Side-chain edits in a minibinder against an Amycolatopsis protein

A tryptophan, its broad indole ring carried on a helix, is the most distinctive residue of the site studied here. It belongs to the target, a mycothiol-dependent maleylpyruvate isomerase metal-binding domain-containing protein from Amycolatopsis, which is paired with a helical minibinder of 87 residues. Every structure and every effect described comes from comparing computed predictions, and none is measured.

The target sequence is: MLEAIDVHADALKRAALTAGPAAPVPNCPKWTVHDLVTHIASVHCAAIGLVLDRPLPPTPPPDWADVLGWWDGQRLALREALVRNPGSPWTGRLAHATAIHRLDAESALARPVPARLSPEFAPGAGELVCAVVLPGSAGCRGGDRLPAVRPARGECGT

The starting binder is: MMSEEERRRLVLYMMKDGFAKARLSLLRRLKGLGYATEEEIRRIERAIEEVERLMRGESPLTPEEVDRIVDRIIARVKRRVRERRAA

Predicted complex (target, then binder):
Amino acid sequence: MLEAIDVHADALKRAALTAGPAAPVPNCPKWTVHDLVTHIASVHCAAIGLVLDRPLPPTPPPDWADVLGWWDGQRLALREALVRNPGSPWTGRLAHATAIHRLDAESALARPVPARLSPEFAPGAGELVCAVVLPGSAGCRGGDRLPAVRPARGECGT
Amino acid sequence: MMSEEERRRLVLYMMKDGFAKARLSLLRRLKGLGYATEEEIRRIERAIEEVERLMRGESPLTPEEVDRIVDRIIARVKRRVRERRAA
Repeated sequence: MLEAIDVHADALKRAALTAGPAAPVPNCPKWTVHDLVTHIASVHCAAIGLVLDRPLPPTPPPDWADVLGWWDGQRLALREALVRNPGSPWTGRLAHATAIHRLDAESALARPVPARLSPEFAPGAGELVCAVVLPGSAGCRGGDRLPAVRPARGECGT
Repeated sequence: MMSEEERRRLVLYMMKDGFAKARLSLLRRLKGLGYATEEEIRRIERAIEEVERLMRGESPLTPEEVDRIVDRIIARVKRRVRERRAA
């Protein structure tokens, strides 16, 4: 799971750089790519505080020029925190959230890469996210039955 | 060490911004593929709004009642990890 967080964060960063900060994010309709990166960077920063039981204020720099480098620092610190805390209950949820936002960044590309839903998006993983946020919402249809099928028709690769 | 207020805010922030917003994005993608419904999306949207009210202090709950909610969230997070690994 630790490697998954870094793999997805690297892919997210690459897609964000290619799409550019002003590109809209289709599945987060109020966000640009800049907003998406700022968001996941803040989430990684907050996760360090949860894992280490320390009050780290999650305040990413506001400018695109600074936020990716700042996030690189948070990614390194988060990896170190999780290595020191291998039983942390947050690791899988962070990997899942980072993977989803990687898909969001990739959807902002002019030629979106067709999403292949990997095993980490399988029903068990989605159910855990649902149960954390909404008691009794375990078994949300989308979380339990991730398809092995191609994305919605026609818009990929155009 | 975090104070109880800091811990409360950080856990609530993570539930809303870390996990629920990611879940919302995934559900929108799945709805486009025919595997999720608008009702499922609205349920997550309502959960986000509820957490936002808690974080703004616009809930009738006392700080101690919010701490108990936070403790239940953490307990569920731990329990679900074990269940996922067992499956």

The tryptophan is target W90, and the starting binder meets it with M15 and F19 of helix 1. Each mutant is made from the baseline, meaning the best design so far, and is compared with it.

With K78->L, predicted binding goes up. The lysine, in binder helix 3, has no lasting contact with the target, whereas the leucine rests against target C130 in a shifted pose. A nonpolar side chain probably suits this cysteine better than a charged one, which is costly to withdraw from water. The edit is carried into the baseline.

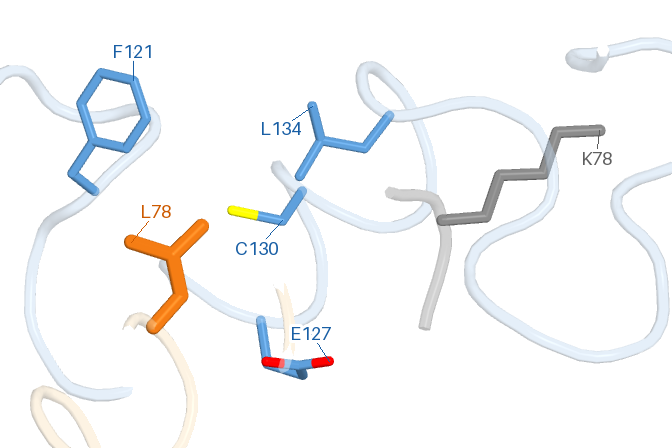
K78->L near target F121, E127, C130 and L134, with the old binder laid onto the new pose, the old side chain gray, the new one orange and target residues blue. Only one of the repeated predictions is pictured each time, with dashes for its possible hydrogen bonds; the text follows the consensus of the predictions, so the two can differ.

Modelling suggests that, upon A22->Y, the binder loses much of its affinity. The alanine in helix 1 fits against target A97, I100 and H101, but the tyrosine mutant cannot be placed reliably. The likely reason is that a space suited to a methyl group cannot hold an aromatic ring.

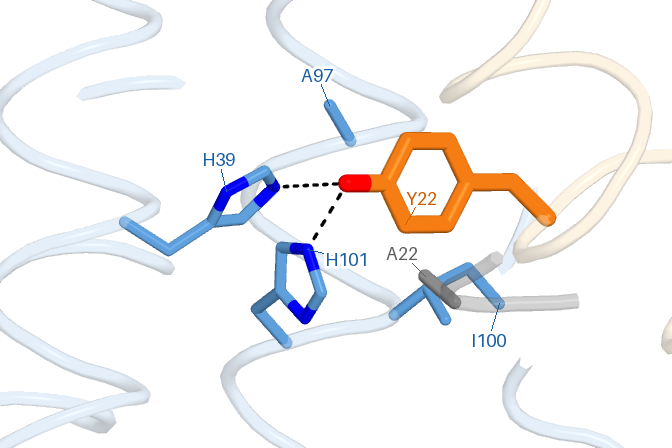
A22->Y with target H39, A97, I100 and H101.

Under R29->E, the interface is expected to become far weaker. The helix 1 arginine lies against target L103 and donates a hydrogen bond to its backbone. With glutamate, no trustworthy pose emerges. A shorter, negatively charged side chain cannot donate that bond, which may account for the loss.

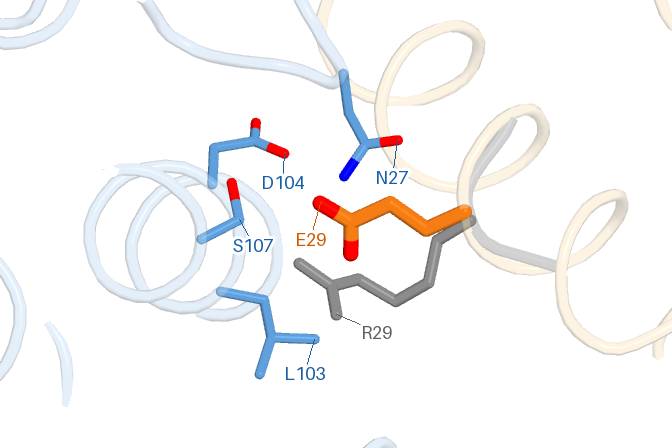
R29->E laid onto the earlier pose, with target N27, L103, D104 and S107.

In the L26->F mutant, interaction with the target is predicted to be strongly disfavoured. Both side chains reach target I100 from helix 1, but with phenylalanine the binder moves and its D17 no longer rests on target H39. The ring finds no new partner, and its bulk seems to disturb the seating of the helix.

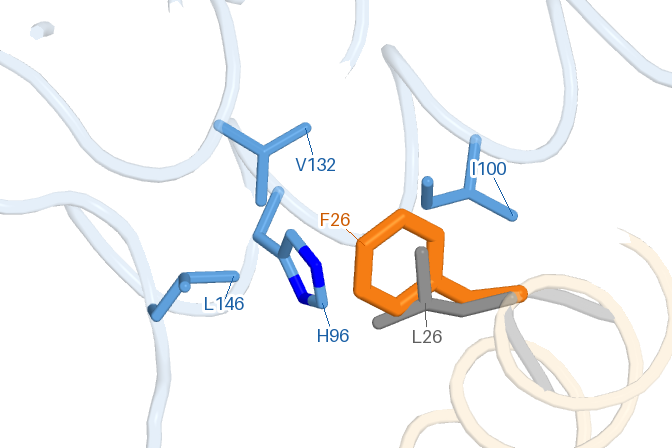
L26->F with target H96, I100, V132 and L146, the old binder laid onto the new pose.

Introduced into helix 1, L33->R is a setback for predicted binding. The leucine has no stable target partner, and the arginine only grazes target L117. Meanwhile binder R28 loses its hydrogen bond to the backbone of target N27, so the mutant appears to trade a useful bond for a marginal contact.

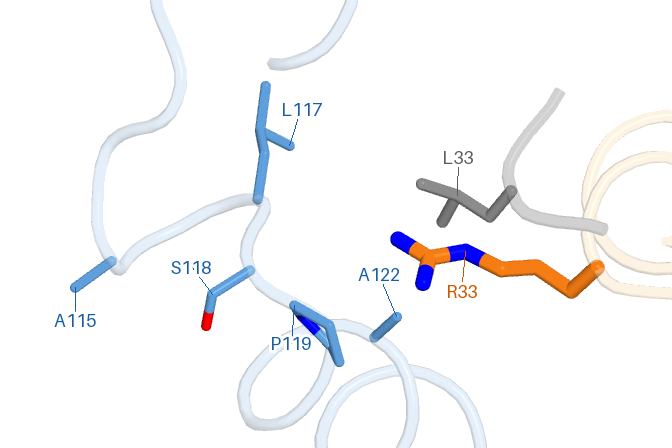
L33->R with target A115, L117, S118, P119 and A122.

The E4->M mutant is modelled as a worse binder than the baseline. Neither glutamate nor methionine holds a contact with the target from this position early in helix 1. The edit removes a negative charge, but the contacts do not explain the decline.

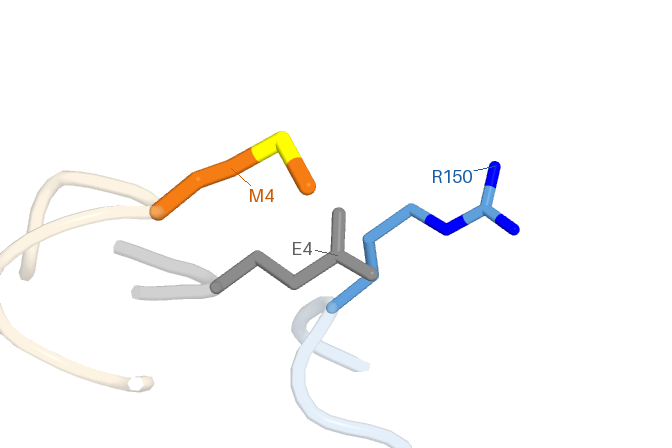
E4->M with target R150.

With D67->I, computed binding stays about level. The helix 3 aspartate forms a salt bridge with target R93 and leans on L146, while isoleucine merely brushes R93. As the pose adjusts, binder F19 gains target L94 and binder D17 loses its packing with H39. The salt bridge seems dispensable, or else the new nonpolar contact offsets its loss. The baseline keeps D67.

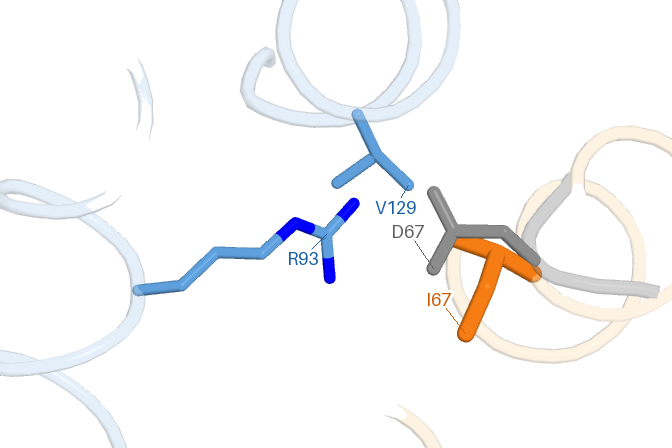
D67->I with target R93 and V129, the old binder laid onto the new pose.

Upon A22->E, modelling indicates a large loss of affinity. Where alanine nestles against target A97, I100 and H101, glutamate leaves the binder without a dependable placement. As with tyrosine, crowding is a plausible cause, here compounded by the cost of burying a charge.

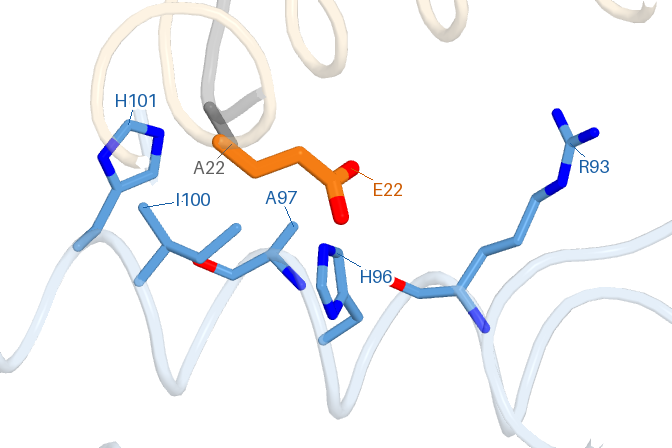
A22->E laid onto the earlier pose, with target R93, H96, A97, I100 and H101.

Under E64->K, the predicted interface becomes neither clearly stronger nor weaker. The helix 3 glutamate only skims target P147, A148 and V149, and the lysine sits near the like charge of target R145. The pose shifts and binder L78 leaves target C130. These changes look unfavourable, so the contacts do not explain the even result. The edit is not retained.

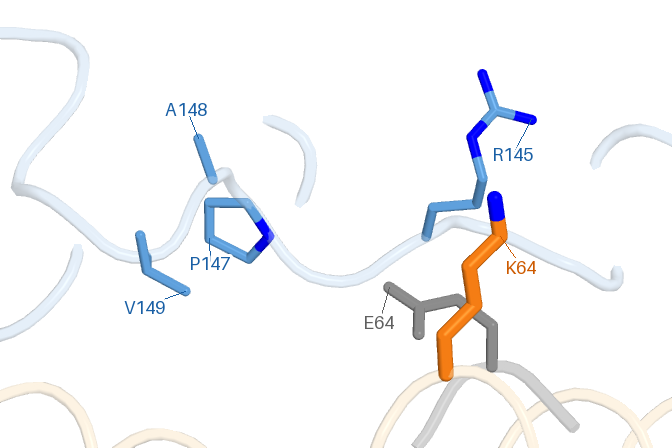
E64->K with target R145, P147, A148 and V149.

With L54->Y, interaction with the target is expected to be disfavoured. This helix 2 position makes no persistent target contact before or after. The binder nevertheless moves, bringing its F19 onto target L94 and costing its D17 the packing with target H39. The same exchange accompanies the neutral D67->I, so it cannot by itself explain the loss.

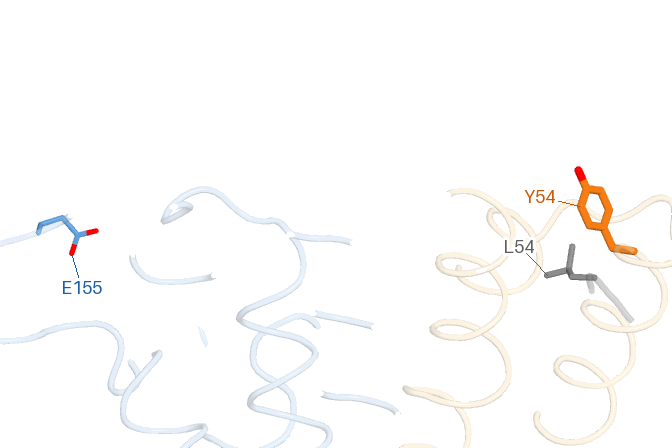
L54->Y with target E155.

Placed in helix 1, V11->F sets modelled binding back. Valine sits against target W90, whereas phenylalanine gives up that contact and scarcely reaches target L50. In the shifted pose binder F19 gains target L94 and A97, but binder D17 and L78 lose their packing with H39 and C130, respectively. A compact branched side chain apparently fits beside the indole better than another ring does.

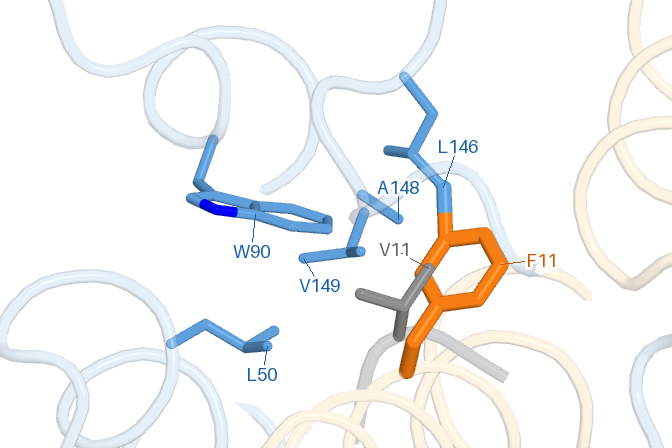
V11->F with target L50, W90, L146, A148 and V149.

The D17->W mutant is predicted to be a far worse binder than the baseline. The helix 1 aspartate lies against target H39 and makes a backbone hydrogen bond to it; tryptophan keeps the packing but not the bond. As the binder shifts, its M2 loses both its backbone bond to target D53 and its packing with D53 and R54. Binder R7 now meets target P55, and binder R8 forms a salt bridge with D53. The large ring probably displaces the helix at a cost these new contacts cannot repay.

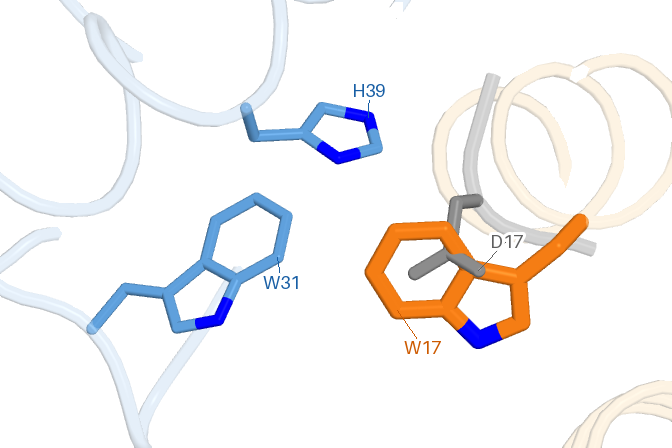
D17->W with target W31 and H39.

With R28->Y, predicted binding goes down. The helix 1 arginine hydrogen-bonds to the backbone of target N27 and lies along P29. Tyrosine touches both, but the bond is gone and the binder adopts a different pose. Ring packing seems a poor substitute for the long, flexible donor that arginine offers this loop.

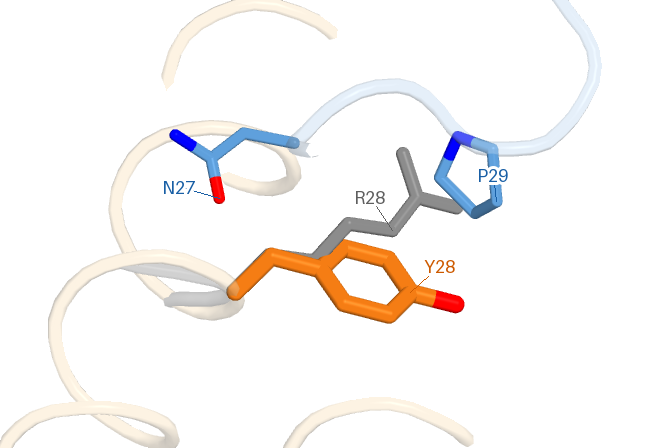
R28->Y with target N27 and P29, the old binder laid onto the new pose.

Modelling suggests that R56->Y costs the binder a great deal of affinity. Neither residue engages the target consistently from helix 2, yet the mutant takes up a different pose. An indirect effect through the binder's own structure is possible, but the contacts supply no explanation.

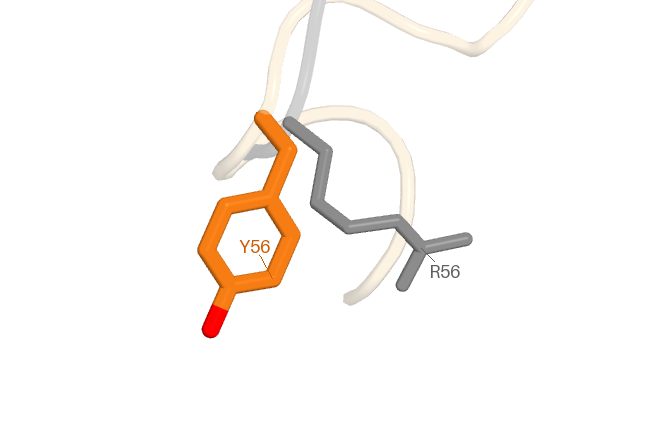
R56->Y, the old binder laid onto the new pose, with no target residue near enough to be drawn.

Under M1->H, the computed interface becomes much weaker. At the binder's N-terminus, methionine and histidine alike make only glancing contact with target D53 and P55. The pose shifts and binder L78 parts from target C130, but that also happens with the neutral E64->K, so the size of the loss remains unexplained.

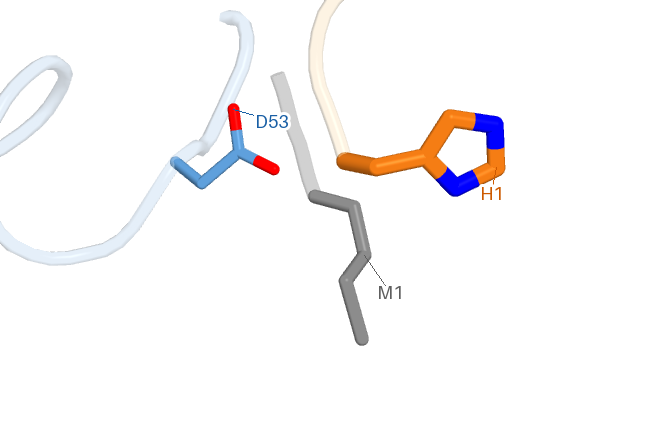
M1->H with target D53.

In the A22->G mutant, the modelled interaction is heavily disfavoured. Without the methyl group, position 22 loses target A97 and hardly reaches I100 and H101. The binder resettles, gaining a backbone hydrogen bond from M2 to target D53 and contacts from F19 to target L94 and A97. It also loses the packing of D17 with target H39, the bond from R28 to target N27 and the contact of L78 with target C130. Taken with tyrosine and glutamate, this suggests a space that alanine just fills, although glycine may also destabilise the helix.

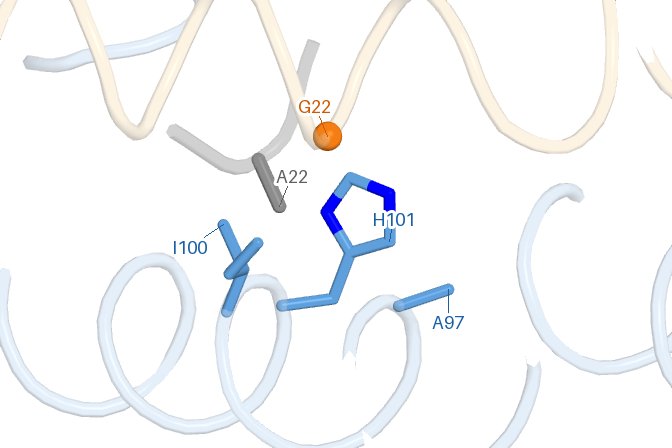
A22->G with target A97, I100 and H101.

Introduced into helix 1, L10->W is an improvement for predicted binding. Leucine contacts target G49 and L50, while tryptophan keeps L50 and extends over A46, P57 and P58. Binder M2 takes up target G49 and binder S25 gains target N27, although binder Y13 loses a hydrogen bond to target S42 and binder M14 leaves A46. Aromatic rings pair well with proline, and the indole probably helps by spanning the target helix and its neighbouring loop. The edit is kept.

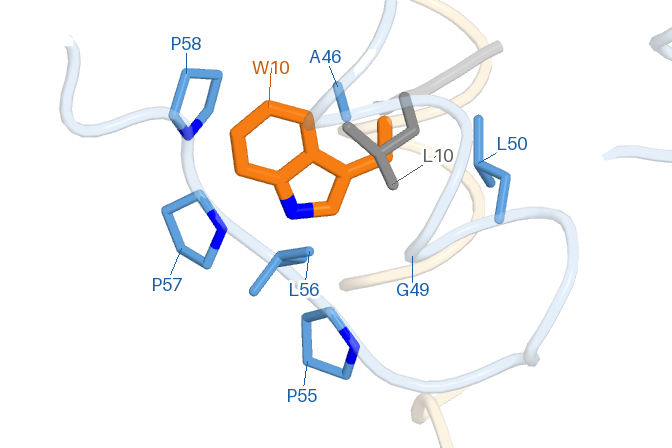
L10->W with target A46, G49, L50, P57 and P58.

The best design overall combines K78->L and L10->W. It is predicted to bind far better than the starting binder, and its interface is modelled with confidence.

Its sequence is: MMSEEERRRWVLYMMKDGFAKARLSLLRRLKGLGYATEEEIRRIERAIEEVERLMRGESPLTPEEVDRIVDRIIARVLRRVRERRAA

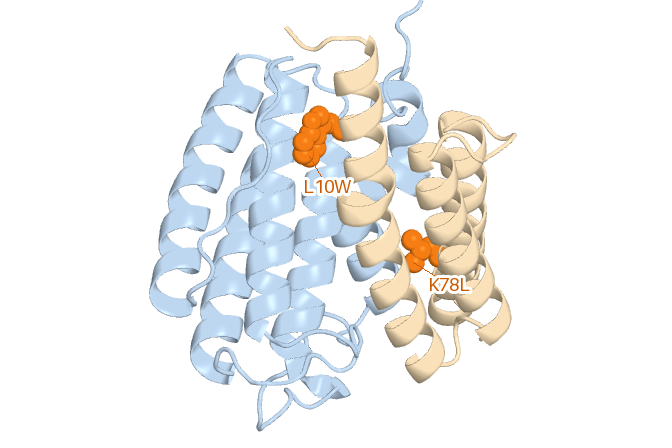
The whole final complex, with the target pale blue, the binder pale orange and the side chains from K78->L and L10->W as orange spheres.

The predictions favour a binder whose helix 1 carries most of the interface, with nonpolar side chains sized to each patch. Tryptophan suits position 10, beside target L50, P57 and P58. Valine at 11 joins binder M14 and F19 around target W90. Alanine is preferred at 22, against target A97, I100 and H101, and leucine at 26, against I100. On helix 3, leucine at 78 adds nonpolar contact with target C130 and L134.

Among polar residues, the predictions favour aspartate at 17 beside target H39, arginine at 28 for the backbone of target N27, and arginine at 29 against target L103. The final model also has a backbone bond from binder M2 to target D53, and salt bridges from binder E4 to target R150 and from binder D67 and D71 to target R93, although isoleucine can replace D67 with little predicted change.

The predictions argue against aromatic rings in place of binder V11, D17, A22, L26 or R28, against glycine or glutamate at 22, and against reversing the charge at 29. They also counsel care at binder positions 1, 4, 33, 54 and 56, where edits lower expected binding even though the residues replaced have little or no target contact at the time.